The starting design was an antibody Fv that lay across a largely helical face of a DUF4325 domain-containing protein from a Chloroflexota bacterium.

Target: MDIALQAEPLYKDGSRSAGAQFAARLMAYLSESPDNRVVIDFSGVRTLGTGFADEAFGRLFLRLGAATFLSQLTFSNATRTVAASIDRAITMRVDSGASPEQFNNKVDS

Starting design: VH: QVQLVQSGAEVKKPGSSVKVSCKASGYDIIVFVINWVRQAPGQGLEWIGQINAFSGKTNYNAKFQGRVTITVDKSTTTAYMELSSLRSEDTAVYFCAGYLGVLPKNFGHYWGQGTTVTVSS VL: DIQMTQSPSSLSASVGDRVTITCKASQDVSYYLAWYQQKPGKAPKFLIYYIDILRWGVPDRFSGSGSGTDFTLTISSLQPEDFATYFCQQVNDYPLTFGQGTKLEIK

Structure prediction before any mutation:
């Protein structure tokens, strides 16, 4: 399954709720079979809203688990800014599952 | 709370080996690429190698090829770096550093506290 | 191997000063350039990756810029906790390599 994210109605909506709906569609498809693959094409995507990225990718990473996420989901054509937004969304969820103190700390915590 | 906790200081003789551990807590190590870095006294940082904990793929600095082995034990959520044929110039603090394997070409969002290895006759 | 050369090797400054540290790669490293802060006896702390992306929780007085082979770390208004050694690092090609460091001292 190939998804052109720029054209995706849920991306165009861009809300946190739309991100959650996007994640639910990915979750349903990817959980059906280990052979299912999704490629998300970020061509033309300049930014990701914080809430959308958190729901679509951050929480998706936790719900799918690392093995499924890393093996069945591929990102293509992301700019460094978009790639960093995805990283931040996933890292914040990984850190939130770790400790509130780590999540709330500044650089010198 | 993702933490990387390393094994304690080691004093070694030339010609011996050392195996330093790096235990991930707060999240499963499988999500990380684990790098190993060393810092000799008063010196800069030198990359030793890395392991992708998900795939098991390793990359080594050619300077250490043949003397270093980096492994992961997923059941204990621990990475290891073993350096053999130790010399006095291997005296350094050894760090593990990890990042989520989702992004291409990154290094160390999380760092271990360091392990001092002293090689002396 | 890609050599990373920092300038200056040491620098004295006062609280409130604007500080600039440069890093030059011997080959093009694209945008795969990171900056670290290290205090004595501590592990390096990750500040910036992909030239100019601040790690979550890094104060916005830190910024990065540059492209290709020439990169800059800027601290817009030094705070007491910013006195440390700073390293750049390329992660474009193996072996991954660090700059020699820039020691930032209180004047």
């Amino acid at each position: 399954m190939d998804i052109a994210l720029q054209a995706e109605p849920l991306y165009k909506d861009g809300s946190r709720s739309a991100g959650a709906q996007f994640a639910a569609r990915l979750m349903a498809y990817l959980s059906e079979s280990p052979d299912n693959r999704v490629v998300i094409d970020f061509s033309g995507v300049r930014t990701l809203g914080t809430g959308f990225a958190d729901e679509a990718f951050g929480r998706l990473f936790l719900r799918l688990g690392a093995a499924t996420f890393l093996s069945q989901l591929t990102f293509s054509n992301a700019t460094r800014t978009v790639a960093a937004s995805i990283d931040r969304a996933i890292t914040m969820r990984v850190d939130s599952g770790a400790s509130p103190e780590q999540f709330n700390n500044k650089v010198d915590s | 709370q993702v933490q990387l906790v390393q094994s304690g200081a080691e004093v070694k003789k030339p010609g011996s080996s050392v195996k330093v551990s790096c235990k991930a807590s707060g999240y499963d190590i499988i999500v990380f690429v684990i790098n190993w870095v060393r810092q000799a006294p008063g010196q800069g940082l030198e990359w030793i190698g890395q392991i992708n904990a998900f795939s098991g793929k390793t990359n080594y600095n050619a300077k250490f090829q043949g003397r270093v082995t980096i492994t992961v034990d997923k059941s204990t959520t621990t990475a290891y770096m073993e350096l053999s044929s130790l010399r006095s110039e291997d005296t350094a603090v050894y760090f593990c550093a990890g990042y989520l394997g989702v992004l291409p070409k990154n290094f160390g969002h999380y760092w271990g506290q360091g392990t001092t290895v002293t090689v002396s006759s | 191997d890609i050599q990373m050369t920092q300038s200056p090797s040491s620098l004295s400054a006062s609280v409130g000063d604007r500080v600039t540290i440069t890093c030059k790669a011997s080959q093009d490293v694209s945008y795969y350039l990171a900056w670290y802060q290290q205090k004595p006896g501590k592990a390096p702390k990750f500040l910036i990756y992909y030239i100019d992306i601040l790690r979550w929780g890094v104060p916005d007085r830190f910024s990065g810029s540059g492209s290709g082979t020439d990169f800059t770390l800027t601290i817009s208004s030094l705070q007491p906790e910013d006195f440390a050694t700073y390293f750049c690092q390329q992660v474009n090609d193996y072996p991954l390599t660090f700059g020699q460091g820039t020691k930032l001292e209180i004047k």

All structures and outcomes here were predicted by a structural model and, though plausible, were not verified by measurement. Numbering is sequential along each chain; binder residues are marked VH or VL, and unmarked residues are the target's.

VH covered a hydrophobic patch formed by Phe61, Phe69, Phe75, Ile90 and Val94, mainly through CDR-H1 and CDR-H3, while CDR-H2 reached Leu70. VL met a more polar stretch, forming a salt bridge to Arg80 and a hydrogen bond to Asp87.

The first design carried VH Y27R/L103N. VH Tyr27 had rested against Phe61, Leu62 and Val94, and VH Leu103 against Ala83 and Asp87. It greatly underperformed the starting design in silico. No reliable binding arrangement emerged, so new contacts could not be assigned; placing charged and polar groups on largely nonpolar surfaces was a plausible cause.

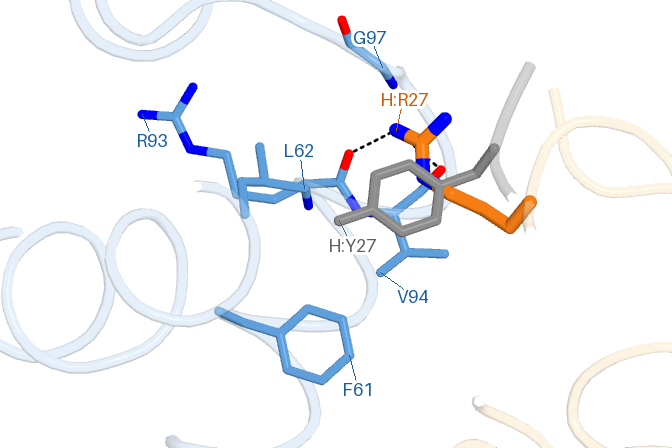
VH Y27R near Phe61, Leu62 and Val94, with the old side chain gray, the new one orange and target residues blue. These views use one predicted model apiece and draw its polar contacts as dashes; the description keeps to bonds found in a majority of the models.

VH V31L was paired with VL W56V, replacing a valine that touched Phe61 and Ala66 and a tryptophan that touched Met92. The pair was computed to be unfavorable. The leucine kept only Ala66, the new valine merely grazed Arg88 and Met92, and VH Tyr27 lost Phe61 and Leu62, suggesting looser hydrophobic packing.

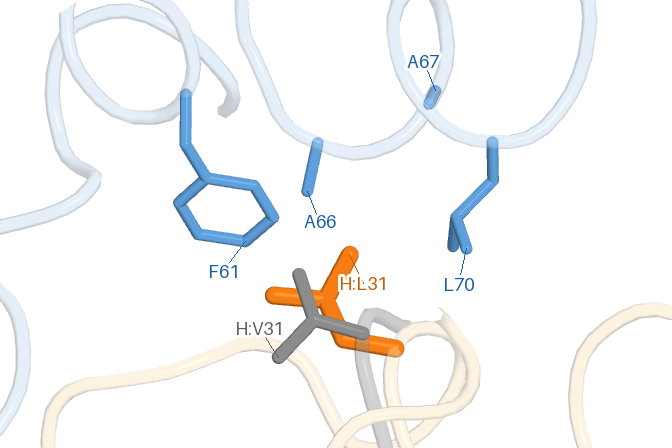
VH V31L beside Phe61 and Ala66.

VH F54I/L100H came with VL Y49V. VH Phe54 had covered Ala67, Leu70 and Ser71, and VH Leu100 had met Ile90, Thr91 and Val94; the framework residue VL Tyr49 had touched Ala84 and hydrogen-bonded to Asp87. This design underperformed in silico. The histidine bonded to Asp87 and Thr91, but VH Ile54 kept only Leu70, VL Val49 disengaged and the Fv shifted. The new bonds apparently did not repay those losses.

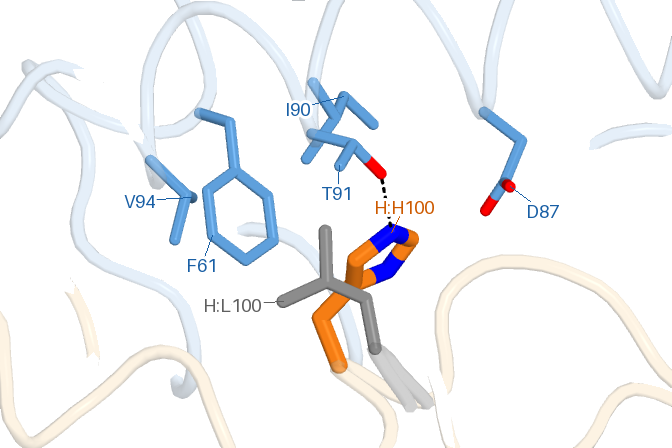
VH L100H among Asp87, Ile90 and Thr91.

VH Y27V/Y110L and VL Y49F replaced tyrosines that had, respectively, contacted the Phe61 patch and hydrogen-bonded to Asp95 and Asp87. The computed effect was unfavorable. VH Val27 touched the target's Phe103 instead, VH Leu110 made no lasting contact, and VL Phe49 still packed but lacked the bonding hydroxyl. Any of these losses could have contributed.

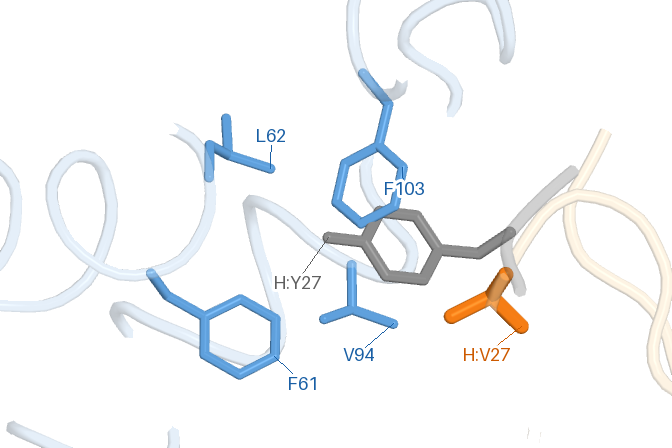
VH Y27V with the target's Phe61, Leu62, Val94 and Phe103.

In CDR-H3, VH V102T/L103Q changed a valine seated among Phe61, Phe69, Phe75 and Ile90 and the leucine beside Ala83 and Asp87. The design was about level with its parent in silico. Threonine, shaped much like valine, kept all but Phe75, and glutamine hydrogen-bonded to the Ala83 backbone, perhaps offsetting the cost of added polarity.

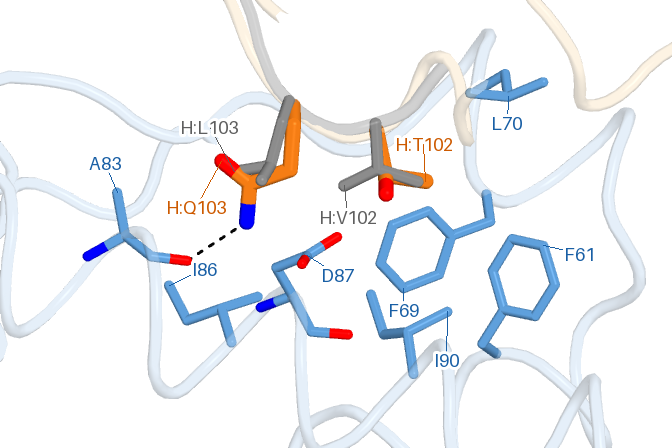
VH V102T/L103Q near Phe69, Ala83 and Ile90.

VH V31I/L103F enlarged the valine next to Phe61 and Ala66 and the leucine next to Ala83 and Asp87. It outperformed the starting design in silico and became the parent. VH Ile31 bridged Phe61 and Val94, while VH Phe103 reached Phe75, Ala83 and Ile86. Fuller coverage of nonpolar surface probably helped, although neither mutation was tested alone.

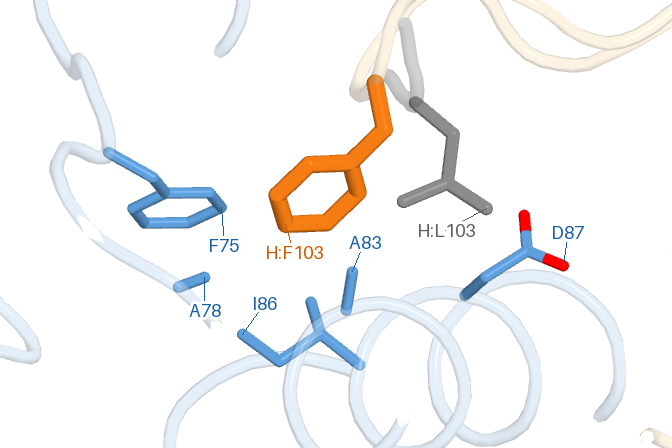
VH L103F beside Phe75, Ala83 and Ile86.

Next, VH I31Y replaced the isoleucine on Phe61 and Val94, and VL Y31D a tyrosine lying along Arg80. Together they were computed to be unfavorable. The aspartate formed a salt bridge to Arg80, but VH Tyr31 lay on Ala66, Ala67 and Leu70, and VH Leu100 traded Ile90 and Thr91 for Phe61 and Val94. The ring may have fitted the isoleucine's site poorly.

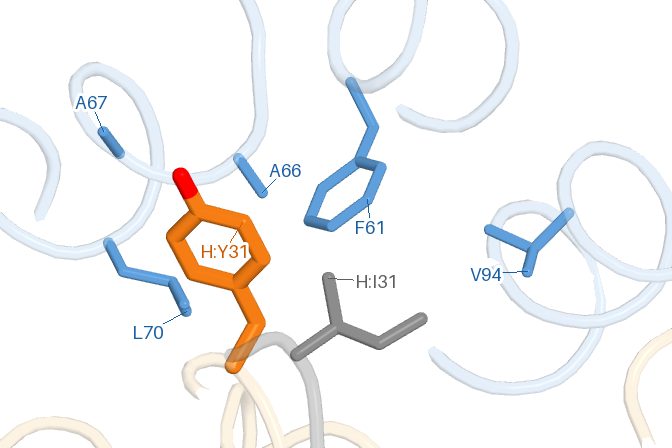
VH I31Y with Phe61, Ala66, Leu70 and Val94.

VH V102I/F103L/N106S altered the valine on Phe69, Phe75 and Ile90, the phenylalanine on Phe75, Ala83 and Ile86, and an asparagine without a stable partner. Computed performance hardly changed, and the parent was kept. Neither VH Ile102 nor VH Leu103 reached Phe75, but VH Pro104 gained Ala83, possibly in compensation.

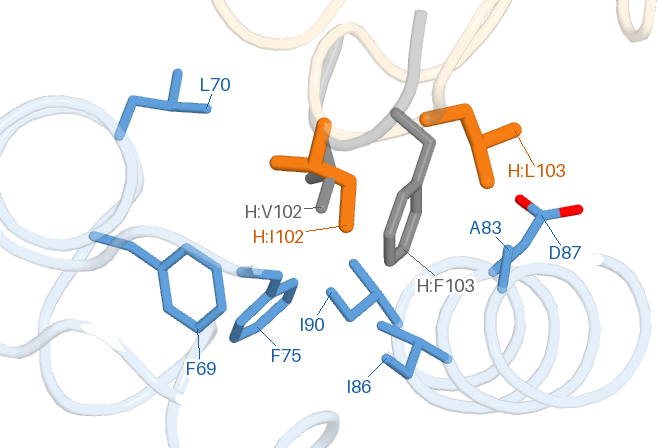
VH V102I/F103L near Phe69, Phe75 and Ala83.

VH H109Y was combined with VL Y50L/R55L. The histidine had only brushed Asp87 and Thr91, VL Tyr50 had lain against Arg80 with a backbone hydrogen bond, and VL Arg55 had paired with Asp95. In silico, the combination underperformed. VH Tyr109 settled on Thr91 and VL Leu50 still touched Arg80, but losing the hydrogen bond and salt bridge likely outweighed the added packing.

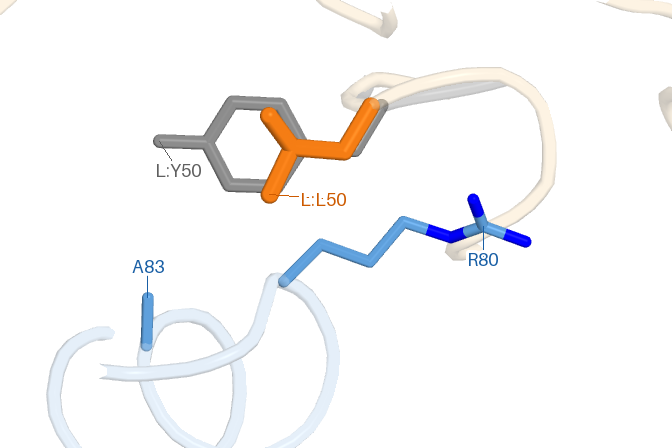
VL Y50L beside Arg80 and Ala83.

VH F103A/Y110S removed the ring contacting Phe75, Ala83 and Ile86 and the tyrosine bonded to Asp95. This was computed to be strongly unfavorable. Neither small replacement engaged the target, and VH Leu100 lost Ile90, suggesting that one or both positions needed a longer side chain.

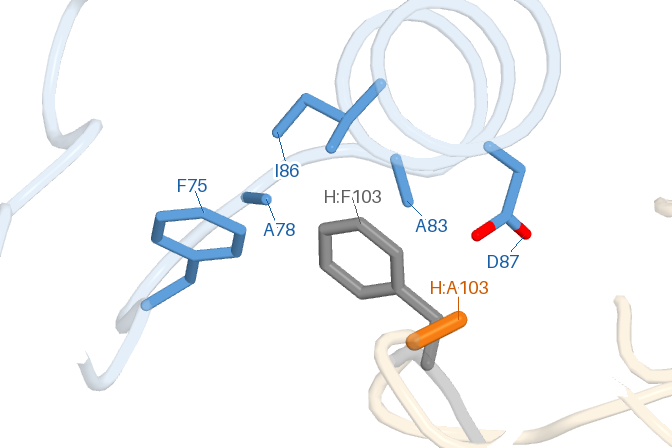
VH F103A with Phe75, Ala83 and Ile86.

In CDR-L2, VL D52E/I53S changed the aspartate paired with Arg80 and the isoleucine on Ala84. The design underperformed its parent in silico. Glutamate preserved the salt bridge, but serine scarcely reached Ala84 and VL Tyr50 lost its hydrogen bond to Arg80. Charge pairing alone was seemingly insufficient here.

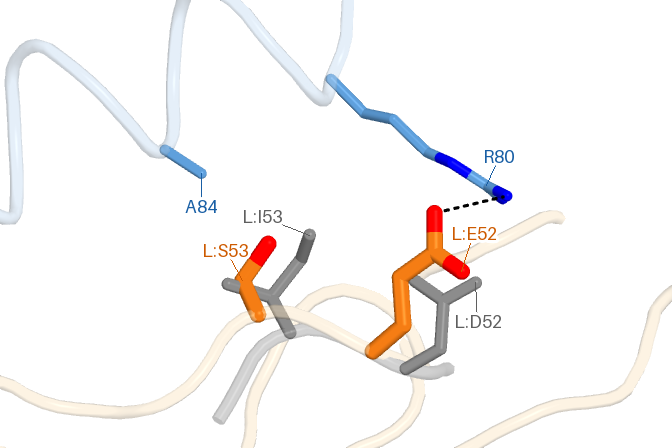
VL D52E/I53S near Arg80 and Ala84.

VH Y99G/G101P/H109N involved residues with little direct contact: the tyrosine had no stable partner, the glycine skimmed Leu70, and the histidine skimmed Asp87 and Thr91. The computed result was highly unfavorable. Contacts did not explain it, since proline packed against Leu70 and VH Asn106 gained a bond to Asp87. Altered support or flexibility of CDR-H3 was one possibility.

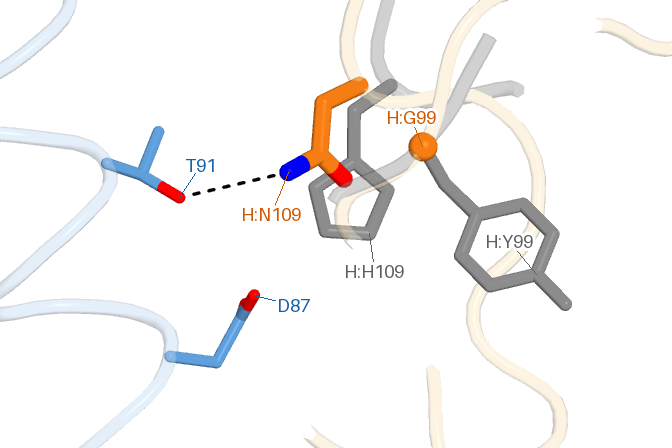
VH Y99G/H109N with Asp87 and Thr91.

VH F54N and VL Y49N put asparagines in place of the ring over Ala67, Leu70 and Ser71 and the tyrosine engaging Ala84 and Asp87. The pair underperformed in silico. Neither asparagine held a contact, probably because each was too short to substitute for a ring.

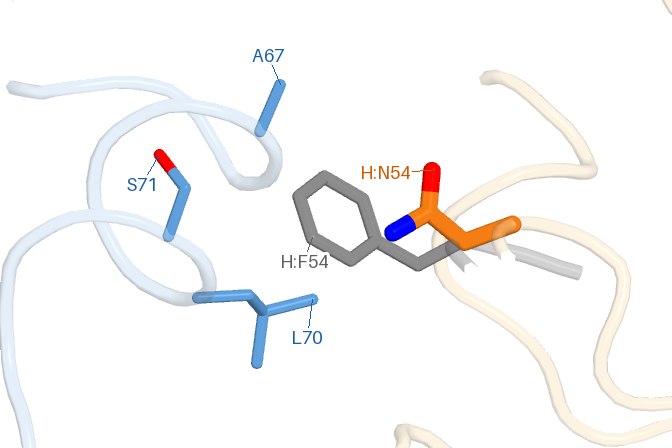
VH F54N beside Ala67, Leu70 and Ser71.

VH K57E/G101V/V102I changed a lysine with no lasting contact, the glycine near Leu70, and the valine on Phe69, Phe75 and Ile90. Computed to be favorable, this design became the parent. VH Val101 packed against Leu70, and VH Ile102 added Phe61 to the valine's partners, while VH Glu57 remained unengaged. Better filling of the hydrophobic patch was the likely reason, though a charge effect could not be excluded.

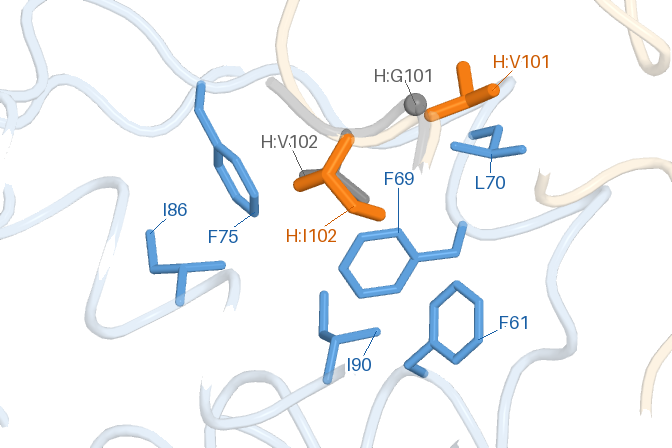
VH G101V/V102I among Phe61, Phe69, Leu70 and Phe75.

VH I31Q was joined by VL Y31M/Y49I, replacing the isoleucine on Phe61 and Val94, the tyrosine on Arg80, and the tyrosine at Ala84 and Asp87. The design underperformed by a wide margin in silico. Methionine retained Arg80, but glutamine touched only Ala66, VL Ile49 disengaged and VH Ile102 lost Phe69. Weakening both the hydrophobic and polar regions probably accounted for the drop.

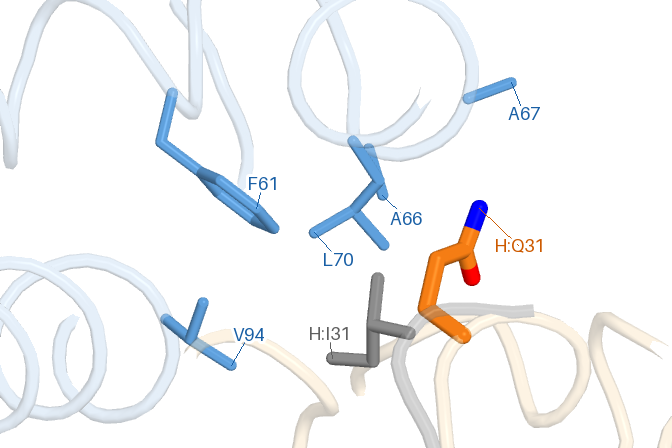
VH I31Q near Phe61, Ala66 and Val94.

VH F32L/H109T replaced a phenylalanine without a stable target contact and a histidine that, in this parent, hydrogen-bonded to Asp87. It outperformed the parent in silico and was retained. The leucine stayed unengaged and the threonine only grazed Thr91, but VL Arg55 gained a salt bridge to Asp87 and VH Gln1 met Asp95. The benefit may have been indirect, with the smaller threonine leaving room for the arginine.

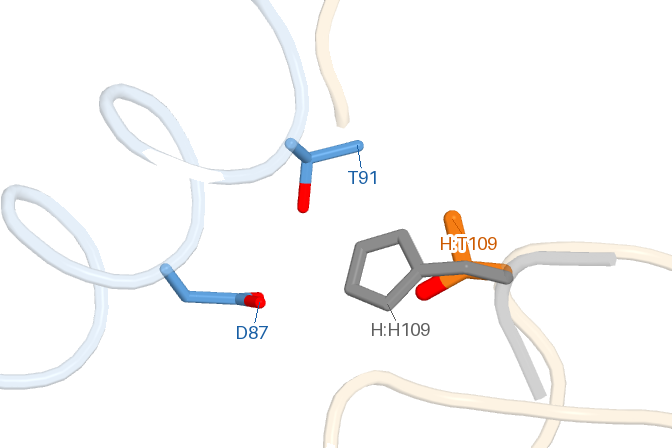
VH H109T beside Asp87 and Thr91.

That design was the best overall. It carried VH V31I/F32L/K57E/G101V/V102I/L103F/H109T with VL unchanged, had a confidently predicted interface, and far outperformed the starting design in silico.

Final design: VH: QVQLVQSGAEVKKPGSSVKVSCKASGYDIIILVINWVRQAPGQGLEWIGQINAFSGETNYNAKFQGRVTITVDKSTTTAYMELSSLRSEDTAVYFCAGYLVIFPKNFGTYWGQGTTVTVSS VL: DIQMTQSPSSLSASVGDRVTITCKASQDVSYYLAWYQQKPGKAPKFLIYYIDILRWGVPDRFSGSGSGTDFTLTISSLQPEDFATYFCQQVNDYPLTFGQGTKLEIK

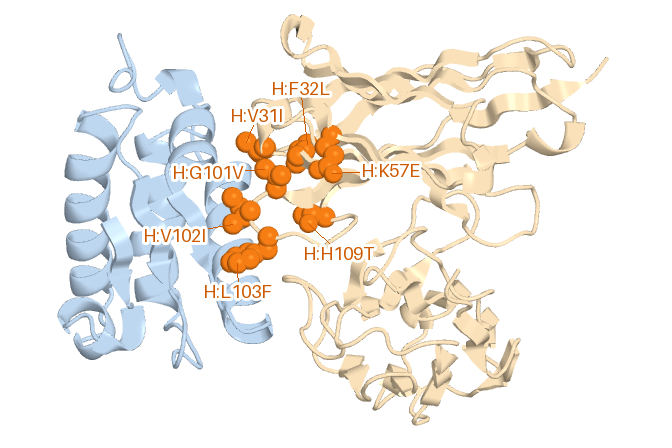
The final complex, with the target pale blue, the binder pale orange and side chains that differ from the start as orange spheres.

Overall, the predictions favored closely fitted hydrophobic side chains on the target's nonpolar patch: VH Tyr27 and VH Ile31 at Phe61 and Val94, VH Phe54 and VH Val101 at Leu70, VH Leu100 at Ile90, and VH Ile102 and VH Phe103 around Phe75. Nearby charged residues were best served by polar partners, with VL Tyr50 and VL Asp52 at Arg80, VL Tyr49 and VL Arg55 at Asp87, and VH Tyr110 at Asp95, while VL Ile53 covered Ala84.

The predictions disfavored designs that shortened the contacting aromatics to small residues, removed the tyrosine hydrogen bonds, placed leucine, tyrosine or glutamine at VH position 31, or introduced glycine and proline together into CDR-H3. Threonine and glutamine were tolerated at VH positions 102 and 103, where most packing survived. Because mutations were always tested in groups, these preferences for single positions remained inferences.